# Designing a nanobody against a Roseibacillus acylphosphatase

A surface made of beta strands poses a mixed chemical problem. Its greasy side chains favor burial, but the charged residues and backbone groups beside them need hydrogen-bond partners once water is pushed away. This site on a Roseibacillus acylphosphatase offered that mixture, with an aspartate-bearing loop alongside.

Target sequence: MIARQTIFEGRVQGVGFRYSCKELAKGYDLTGSVENLPDGTVRLILQGEAHEIDEYLQDLSEESALAHHIKGSLTTPVEVDENRIGFLILK

Starting nanobody (VHH): EVQLVESGGGLVQAGGSLRLSCAASGFTFRNSMAYWYRQAPGKEREWVAAIFLSGSITYADSVKGRFTISRDNSKNTVYLQMNSLKPEDTAVYYCNVIVPVRRYLAEPYWGQGTQVTVSS

Folding the sequences together gives this model.
């Protein structure tokens, strides 16, 4: 089990991006969260097996509506939160 | 070894200007995201400006029109030009760069900070 943060830049706020991230997560054995940041980016946290996280991120980047809005992303490791349950939209 | 060193801070009167630099070693800025943050005593660190992978630039509302972020990839340096400085801009300024370190994985790096003090 690992946790990773992905920062998405582009036209990612105000376009249903966070909702789409939550809907996609239903197809994976992952926990996490998604939130809008003040800099105009979206922060996605995914926690689970590395291959599940990789597959999720590939699908997100290839979905036509979401891929269309993403100009770039960077993924960094973060600490696992053992108390994390489900997938939450934070704000 | 990746290192980020901020410089260019100091004491300036309100209305003045400063140019901060964040020099990197151990990597190139290509394919990185770069940020400036600031932290006043007793307050949480706040985002100031960003330059993204695409070259897109964003600013916090409090500095928009007064501050300009830029990047010189040949010098591995990110800049923050600060004009029309106000006492409210007094803070330690930090650069943060998120750098690809492996295929599909990046790491965040922070500088030690540089003090900016704006007197009235």
């Amino acid at each position: 089990m690992i946790a990773r943060q992905t920062i998405f830049e582009g036209r990612v706020q105000g376009v249903g991006f966070r909702y789409s991230c939550k809907e996609l997560a239903k197809g994976y054995d992952l926990t996490g969260s998604v939130e809008n940041l003040p800099d105009g980016t979206v922060r996605l946290i995914l926690q689970g097996e590395a291959h599940e996280i990789d597959e999720y991120l590939q699908d997100l980047s290839e979905e036509s509506a979401l891929a269309h809005h993403i100009k770039g992303s960077l993924t960094t490791p973060v600490e696992v939160d053992e108390n994390r349950i489900g997938f939450l939209i934070l704000k | 070894e990746v290192q980020l060193v901020e410089s260019g801070g100091g004491l300036v009167q309100a209305g003045g200007s400063l140019r901060l630099s964040c020099a990197a070693s151990g990597f190139t800025f290509r394919n990185s995201m770069a940020y400036w943050y600031r932290q006043a005593p007793g307050k949480e660190r706040e985002w100031v400006a960003a330059i993204f992978l695409s070259g897109s630039i964003t600013y916090a509302d409090s500095v928009k029109g007064r501050f300009t972020i830029s990047r010189d990839n040949s010098k591995n340096t990110v800049y923050l030009q600060m004009n029309s400085l106000k006492p409210e801009d007094t803070a330690v300024y930090y650069c943060n760069v998120i750098v690809p370190v492996r295929r599909y994985l990046a790491e965040p790096y922070w500088g030690q900070g540089t003090q900016v003090t704006v007197s009235s």

All structures here were modelled, and their effects on binding were computed rather than measured. Numbering runs sequentially along each chain and follows no antibody scheme. Every edit was to the nanobody, and each variant was built on and compared with the running best.

1. The first variant was N31E+Y35F+L53F+Y104W. Y35 had hydrogen-bonded to target D39, L53 had rested on target G72, S73 and L74, and N31 and Y104 had grazed target L74 and T75, respectively. The set was predicted to be severely damaging. No reliable binding mode emerged. Losing the Y35 hydroxyl or enlarging L53 may have contributed, but neither edit was isolated.

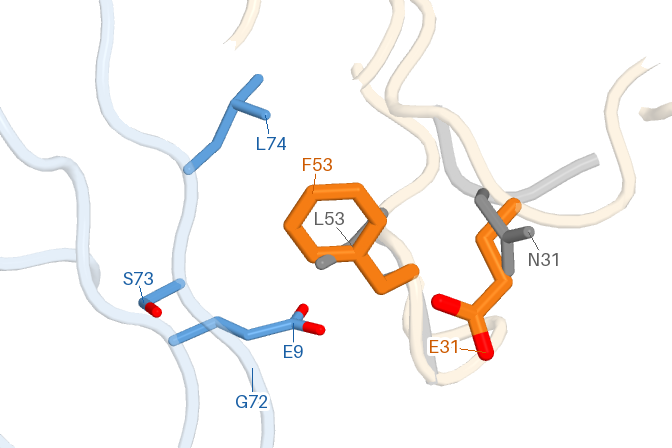
L53F and N31E near target E9, G72, S73 and L74, with old side chains gray, new ones orange and target residues blue. Here and below, any dashes link polar atoms that lie close in one sampled model; a bond that most other predictions lack is treated as absent in the text.

2. Y35H+F52Y+Y104V+L105W again changed Y35 and Y104, along with F52, which lay against target E9, D39 and T41, and L105, which covered target T76 and P77. This too was predicted to be highly damaging. The nanobody could not be placed with confidence, leaving the cause unresolved.

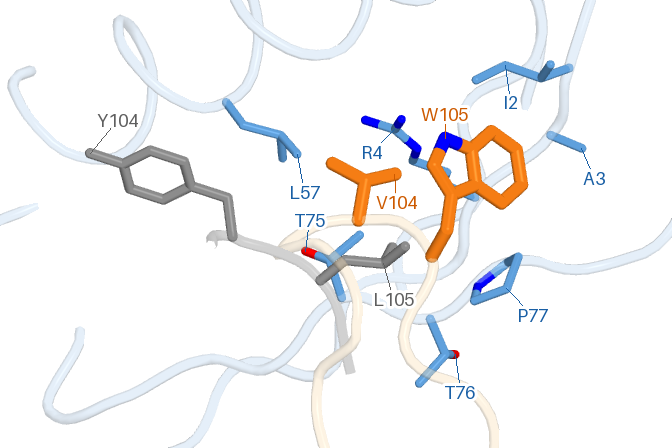
L105W and Y104V overlaid on the earlier pose, with target I2, A3, R4, L57, T75, T76 and P77.

3. F52V alone replaced the CDR2 ring that spanned target E9, D39 and T41. It was predicted to be severely damaging, and no convincing complex formed. A short, branched valine probably could not bridge strand and loop as the flat ring had.

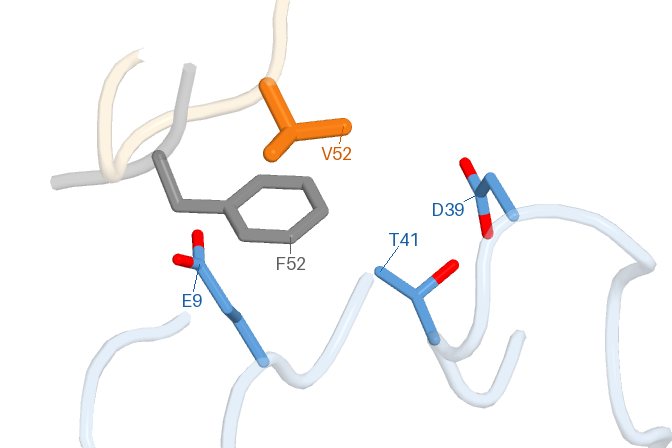
F52V beside target E9, D39 and T41.

4. In S54T+I98V+P100T+L105D, the original serine had hydrogen-bonded to target E9 and leaned on target K71. In CDR3, I98 and, faintly, P100 had met target L74, while L105 covered target T76 and P77. The combination was predicted to be very damaging. Its placement was uncertain, though crowding at the serine and thinner hydrophobic cover were plausible causes.

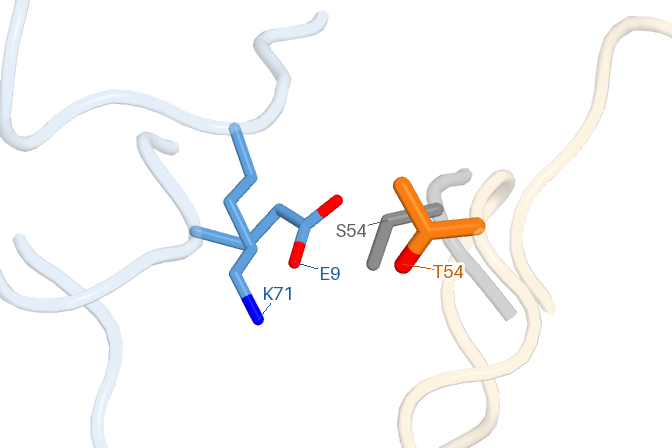
S54T overlaid on the earlier pose, with target E9 and K71.

5. Y104T shrank a CDR3 tyrosine that only brushed target T75. Predicted to be advantageous, it became the running best. The threonine touched T75 just as lightly, and binder L105 lost its packing against target T76 and P77, so the contacts did not explain the gain. A smaller residue may simply have suited the loop.

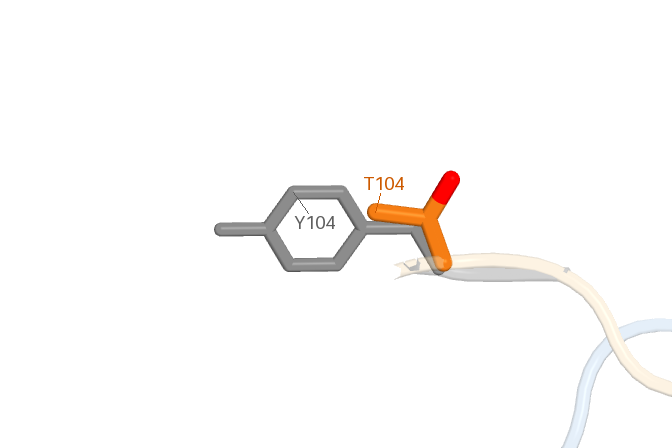
Y104T, with no target residue close enough to draw.

6. Next came Y35I+S54T+A106I+E107Y. Y35 now only skimmed target I7 and D39, S54 bonded to target E9, and E107 lay on target P77. A106 touched target L74 and shared a backbone hydrogen bond with target T75. The edits were predicted to be strongly damaging, with no dependable pose. Added branching at binder positions 54 and 106 might have disturbed close hydrogen bonds.

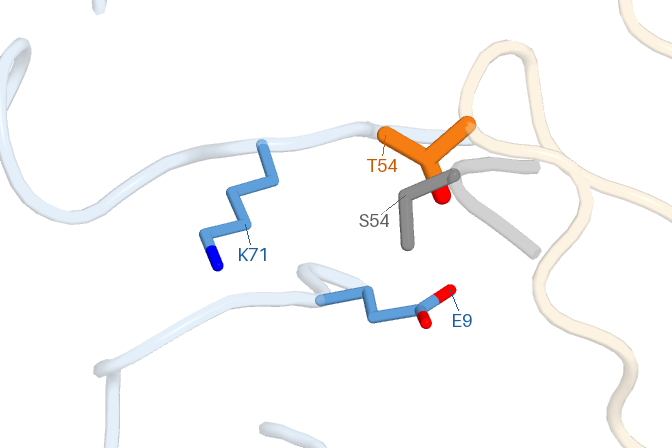
S54T beside target E9 and K71.

7. P108N replaced a CDR3 proline resting on target T76. It was predicted to be tolerated but neutral, and was not kept. The asparagine hardly reached T76, and binder E107 left target P77, suggesting that those contacts mattered little.

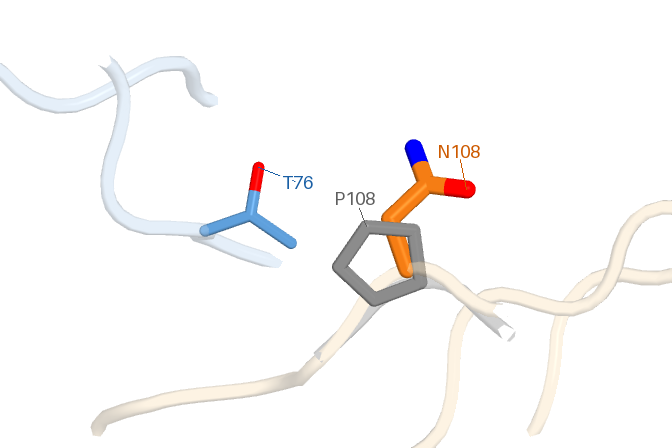
P108N beside target T76.

8. Y35F+L53F+T58K+I98K altered the lightly engaged Y35, the T58 that bonded to the backbone of target D39, and L53 and I98, both against target L74. The prediction was that this would be severely damaging. No trustworthy complex emerged. Long, charged lysines may have suited neither a short hydrogen bond nor a greasy patch, although the phenylalanines could share the blame.

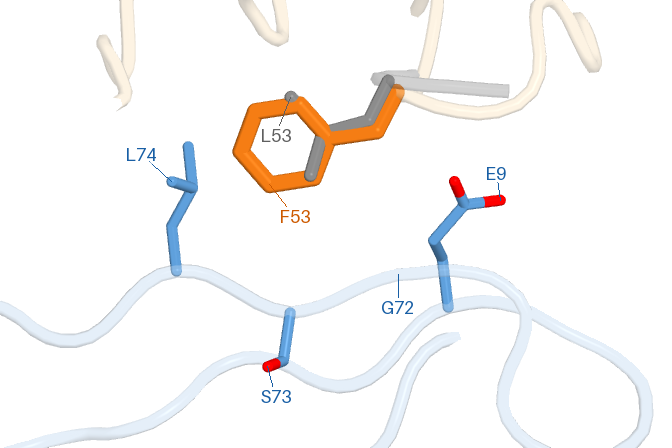
L53F overlaid on the earlier pose, with target E9, G72, S73 and L74.

9. S54Y+P108R exchanged the serine at target E9 and K71 and the proline at target T76. The pair was predicted to be highly damaging and gave no settled pose. Since position 108 had accepted asparagine, suspicion fell on the bulky tyrosine, but arginine was never tested alone.

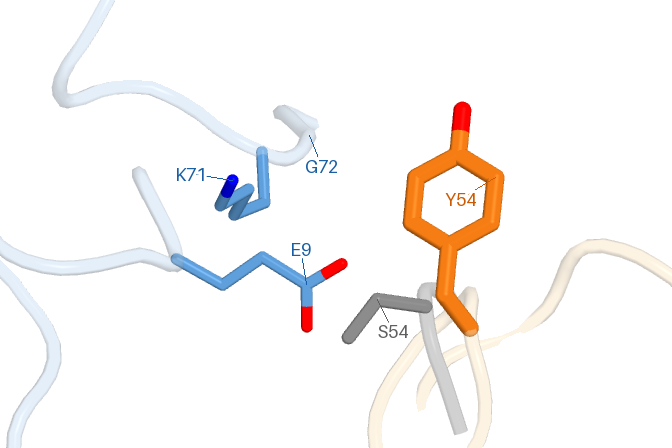
S54Y beside target E9, K71 and G72.

10. M33F+T58S changed a CDR1 methionine then lying across target I7, E9, S73 and L74, and the threonine bonded to the backbone of target D39. This pair was predicted to be advantageous and was carried forward. F33 covered the same residues, and S58 kept the bond while also packing against D39, though binder L53 lost target S73. A rigid ring may have filled the patch better, or serine may have allowed a closer approach.

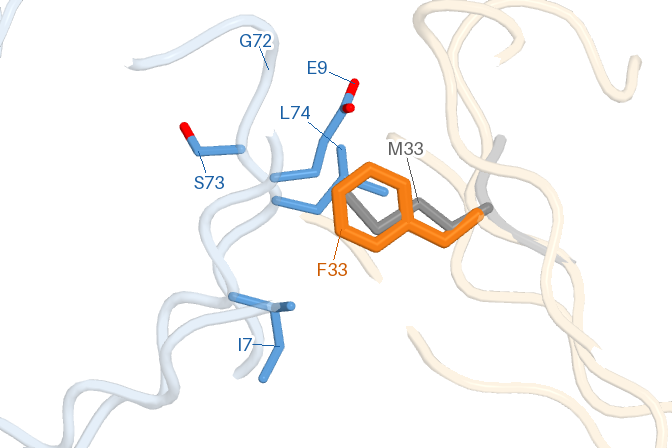
M33F among target I7, E9, G72, S73 and L74.

11. Of the residues edited in F29I+L53I+I57T+V99A, only L53 had steady contacts, with target G72 and L74. The variant was predicted to be advantageous and became the running best. I53 retained only L74, and the other three still made no steady contact. The contacts offered no clear explanation, so a subtle reshaping of the loops remained a guess.

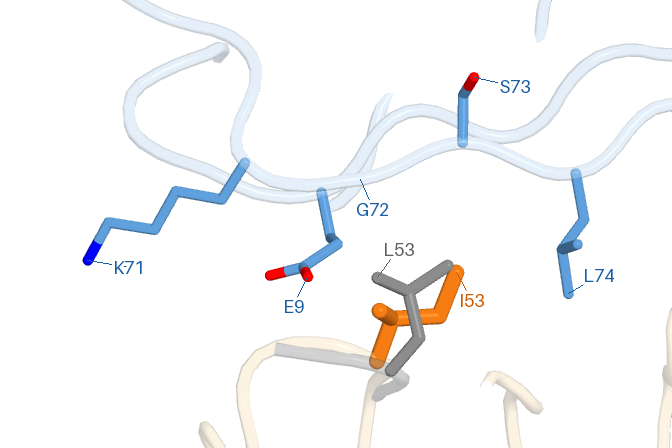
L53I near target E9, K71, G72, S73 and L74.

12. F33Y+Y35R+I53Q+S54F replaced F33 and I53, which shared target L74, the S54 bonded to target E9, and the Y35 skimming target I7 and D39. Together the edits were predicted to be severely damaging. No reliable pose was found. They probably mismatched the surface, bringing polar groups to a greasy patch and a ring to a hydrogen-bonding site.

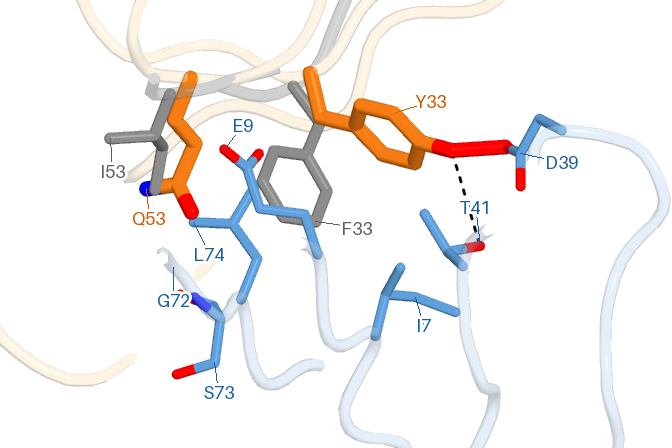
F33Y and I53Q with target I7, E9, D39, T41, G72, S73 and L74.

13. L105W enlarged a CDR3 leucine that by now sat against target R4 and P77. It was predicted to be damaging, though less drastically so. Tryptophan reached the same residues, so its bulk may have been awkward to accommodate while winning no new partner.

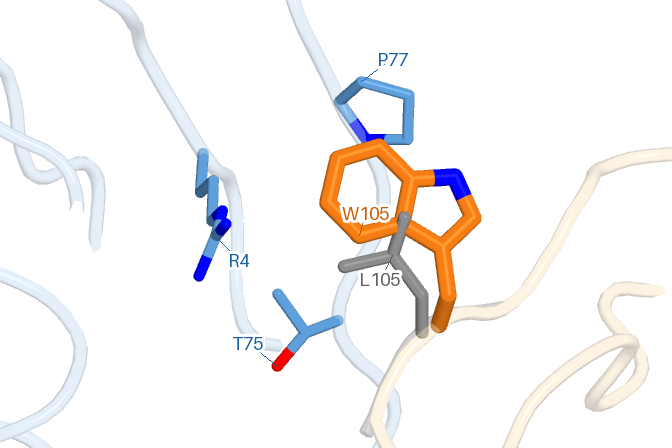
L105W beside target R4, T75 and P77.

14. F33S+P108H swapped out the ring over target I7, E9, S73 and L74, and a proline now just grazing target T76. The result was predicted to be very damaging, with no credible binding mode. Loss of the ring's broad cover was the likelier cause, though the edits were not separated.

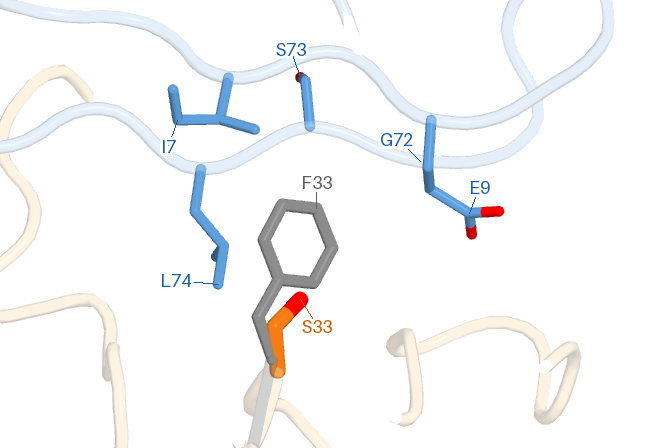
F33S overlaid on the earlier pose, with target I7, E9, G72, S73 and L74.

15. N31S+F33T changed the same ring and an asparagine at the fringe of target L74. It was likewise predicted to be severely damaging. S31 and T33 only grazed L74, and binder S54 lost target K71, although binder Y35 regained its bond to target D39. That bond apparently could not offset the lost packing.

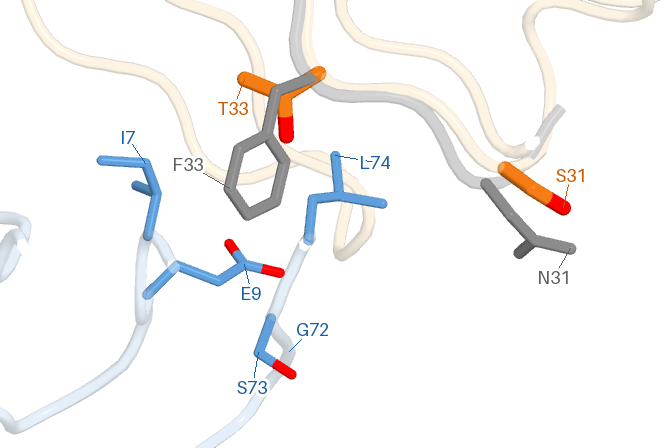
F33T and N31S with target I7, E9, G72, S73 and L74.

16. F52N+S54Y+S58V+L105I altered three CDR2 residues that between them held target E9, D39, T41 and K71, plus the leucine on target R4 and P77. Predicted to be highly damaging, it left the nanobody without a clear placement. Removing the ring and both serine hydroxyls probably undid the fit of CDR2.

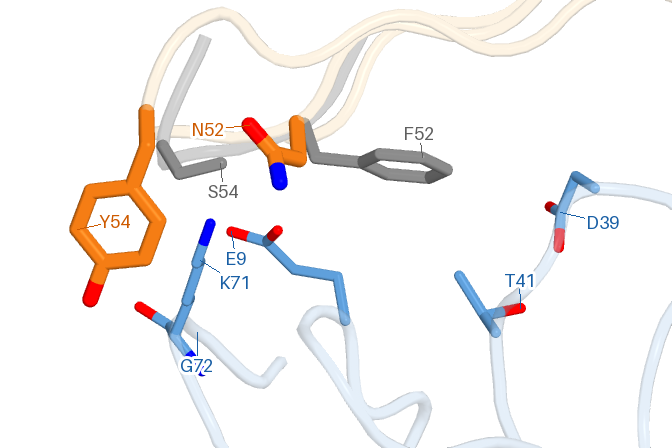
F52N and S54Y overlaid on the earlier pose, with target E9, D39, T41, K71 and G72.

17. N31Y enlarged the CDR1 asparagine that brushed target L74. The edit was predicted to be tolerated, with no real change, and the running best stood. Tyrosine made the same glancing contact, consistent with a position on the rim.

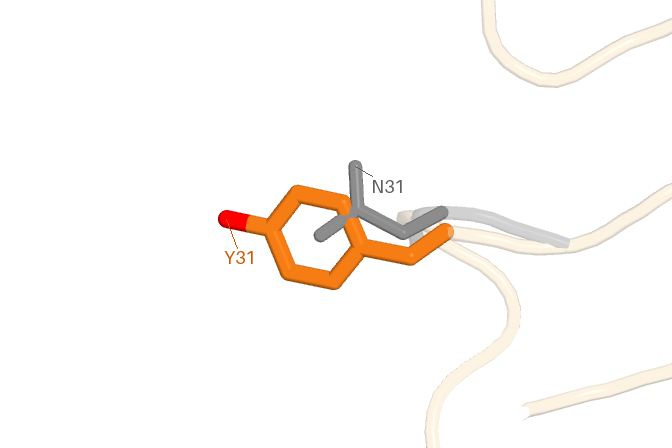
N31Y, with no target residue near enough to show.

18. T104N replaced the threonine lightly touching target T75. It too was predicted to be tolerated without benefit, and was not adopted. Asparagine touched T75 just as faintly, suggesting that either small polar residue would serve.

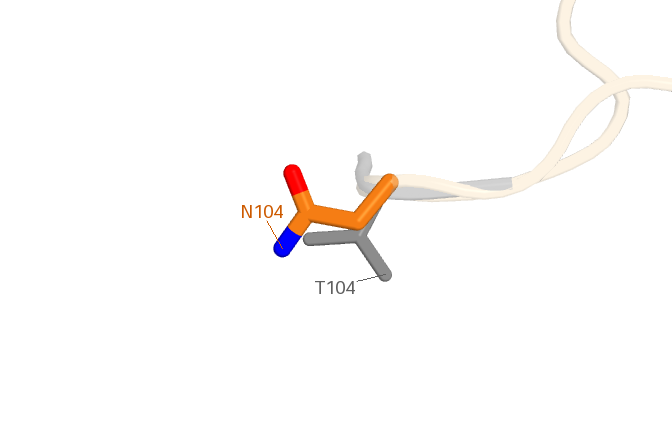
T104N, with no target residue within drawing range.

19. F52L+L105A trimmed the ring on target E9, D39 and T41 and the leucine on target R4 and P77. The pair was predicted to be strongly damaging. L52 lost D39, and A105 merely brushed target T75. Binder F33 and S54 also lost target S73 and K71, respectively. A new backbone hydrogen bond from binder I53 to target E9, and packing of binder P108 against target T76, apparently could not compensate for the smaller side chains.

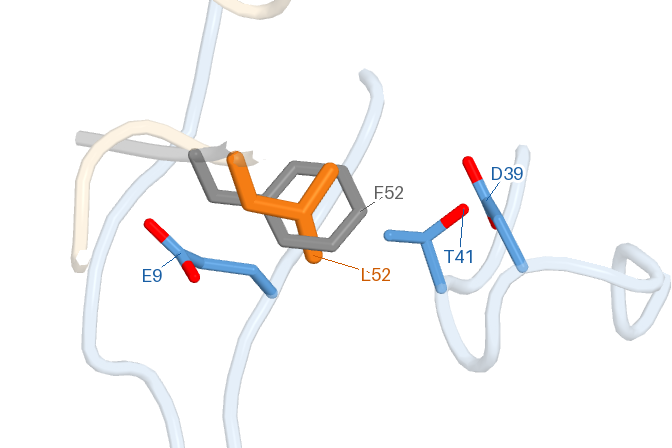
F52L beside target E9, D39 and T41.

The best design overall was variant 11, carrying F29I+M33F+L53I+I57T+T58S+V99A+Y104T. Together these edits were predicted to be strongly advantageous over the start, and the interface was modelled with confidence.

Final sequence: EVQLVESGGGLVQAGGSLRLSCAASGFTIRNSFAYWYRQAPGKEREWVAAIFISGSTSYADSVKGRFTISRDNSKNTVYLQMNSLKPEDTAVYYCNVIAPVRRTLAEPYWGQGTQVTVSS

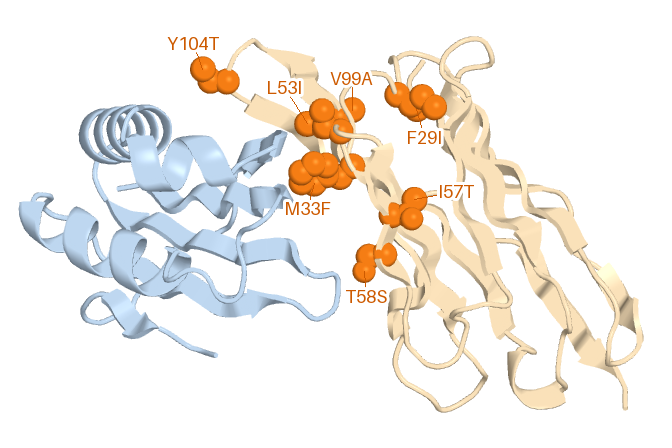
The final complex, with the target pale blue, the binder pale orange and side chains that differ from the start as orange spheres.

The predictions favored a binder with two phenylalanines: F33 over target I7, E9, S73 and L74, and F52 across target E9, D39 and T41. Around target L74, the favored design placed the nonpolar binder residues I53, I98, P100 and A106, the last also bonding to the backbone of target T75. Leucine was preferred to tryptophan at binder position 105, against target R4 and P77. Framework W47 covered target P38 and D39, but was never varied.

For the target's acidic residues, the predictions favored small hydroxyl partners: S54 for target E9, and serine or threonine at binder position 58 for the backbone of target D39. Binder positions 31 and 108 allowed some freedom, and 104 did better with a small polar residue than with tyrosine. The changes to avoid were shrinking either phenylalanine, enlarging S54 or L105, and putting polar or charged groups at binder positions 53 and 98. Of these warnings, only those for positions 52 and 105 rested on single edits.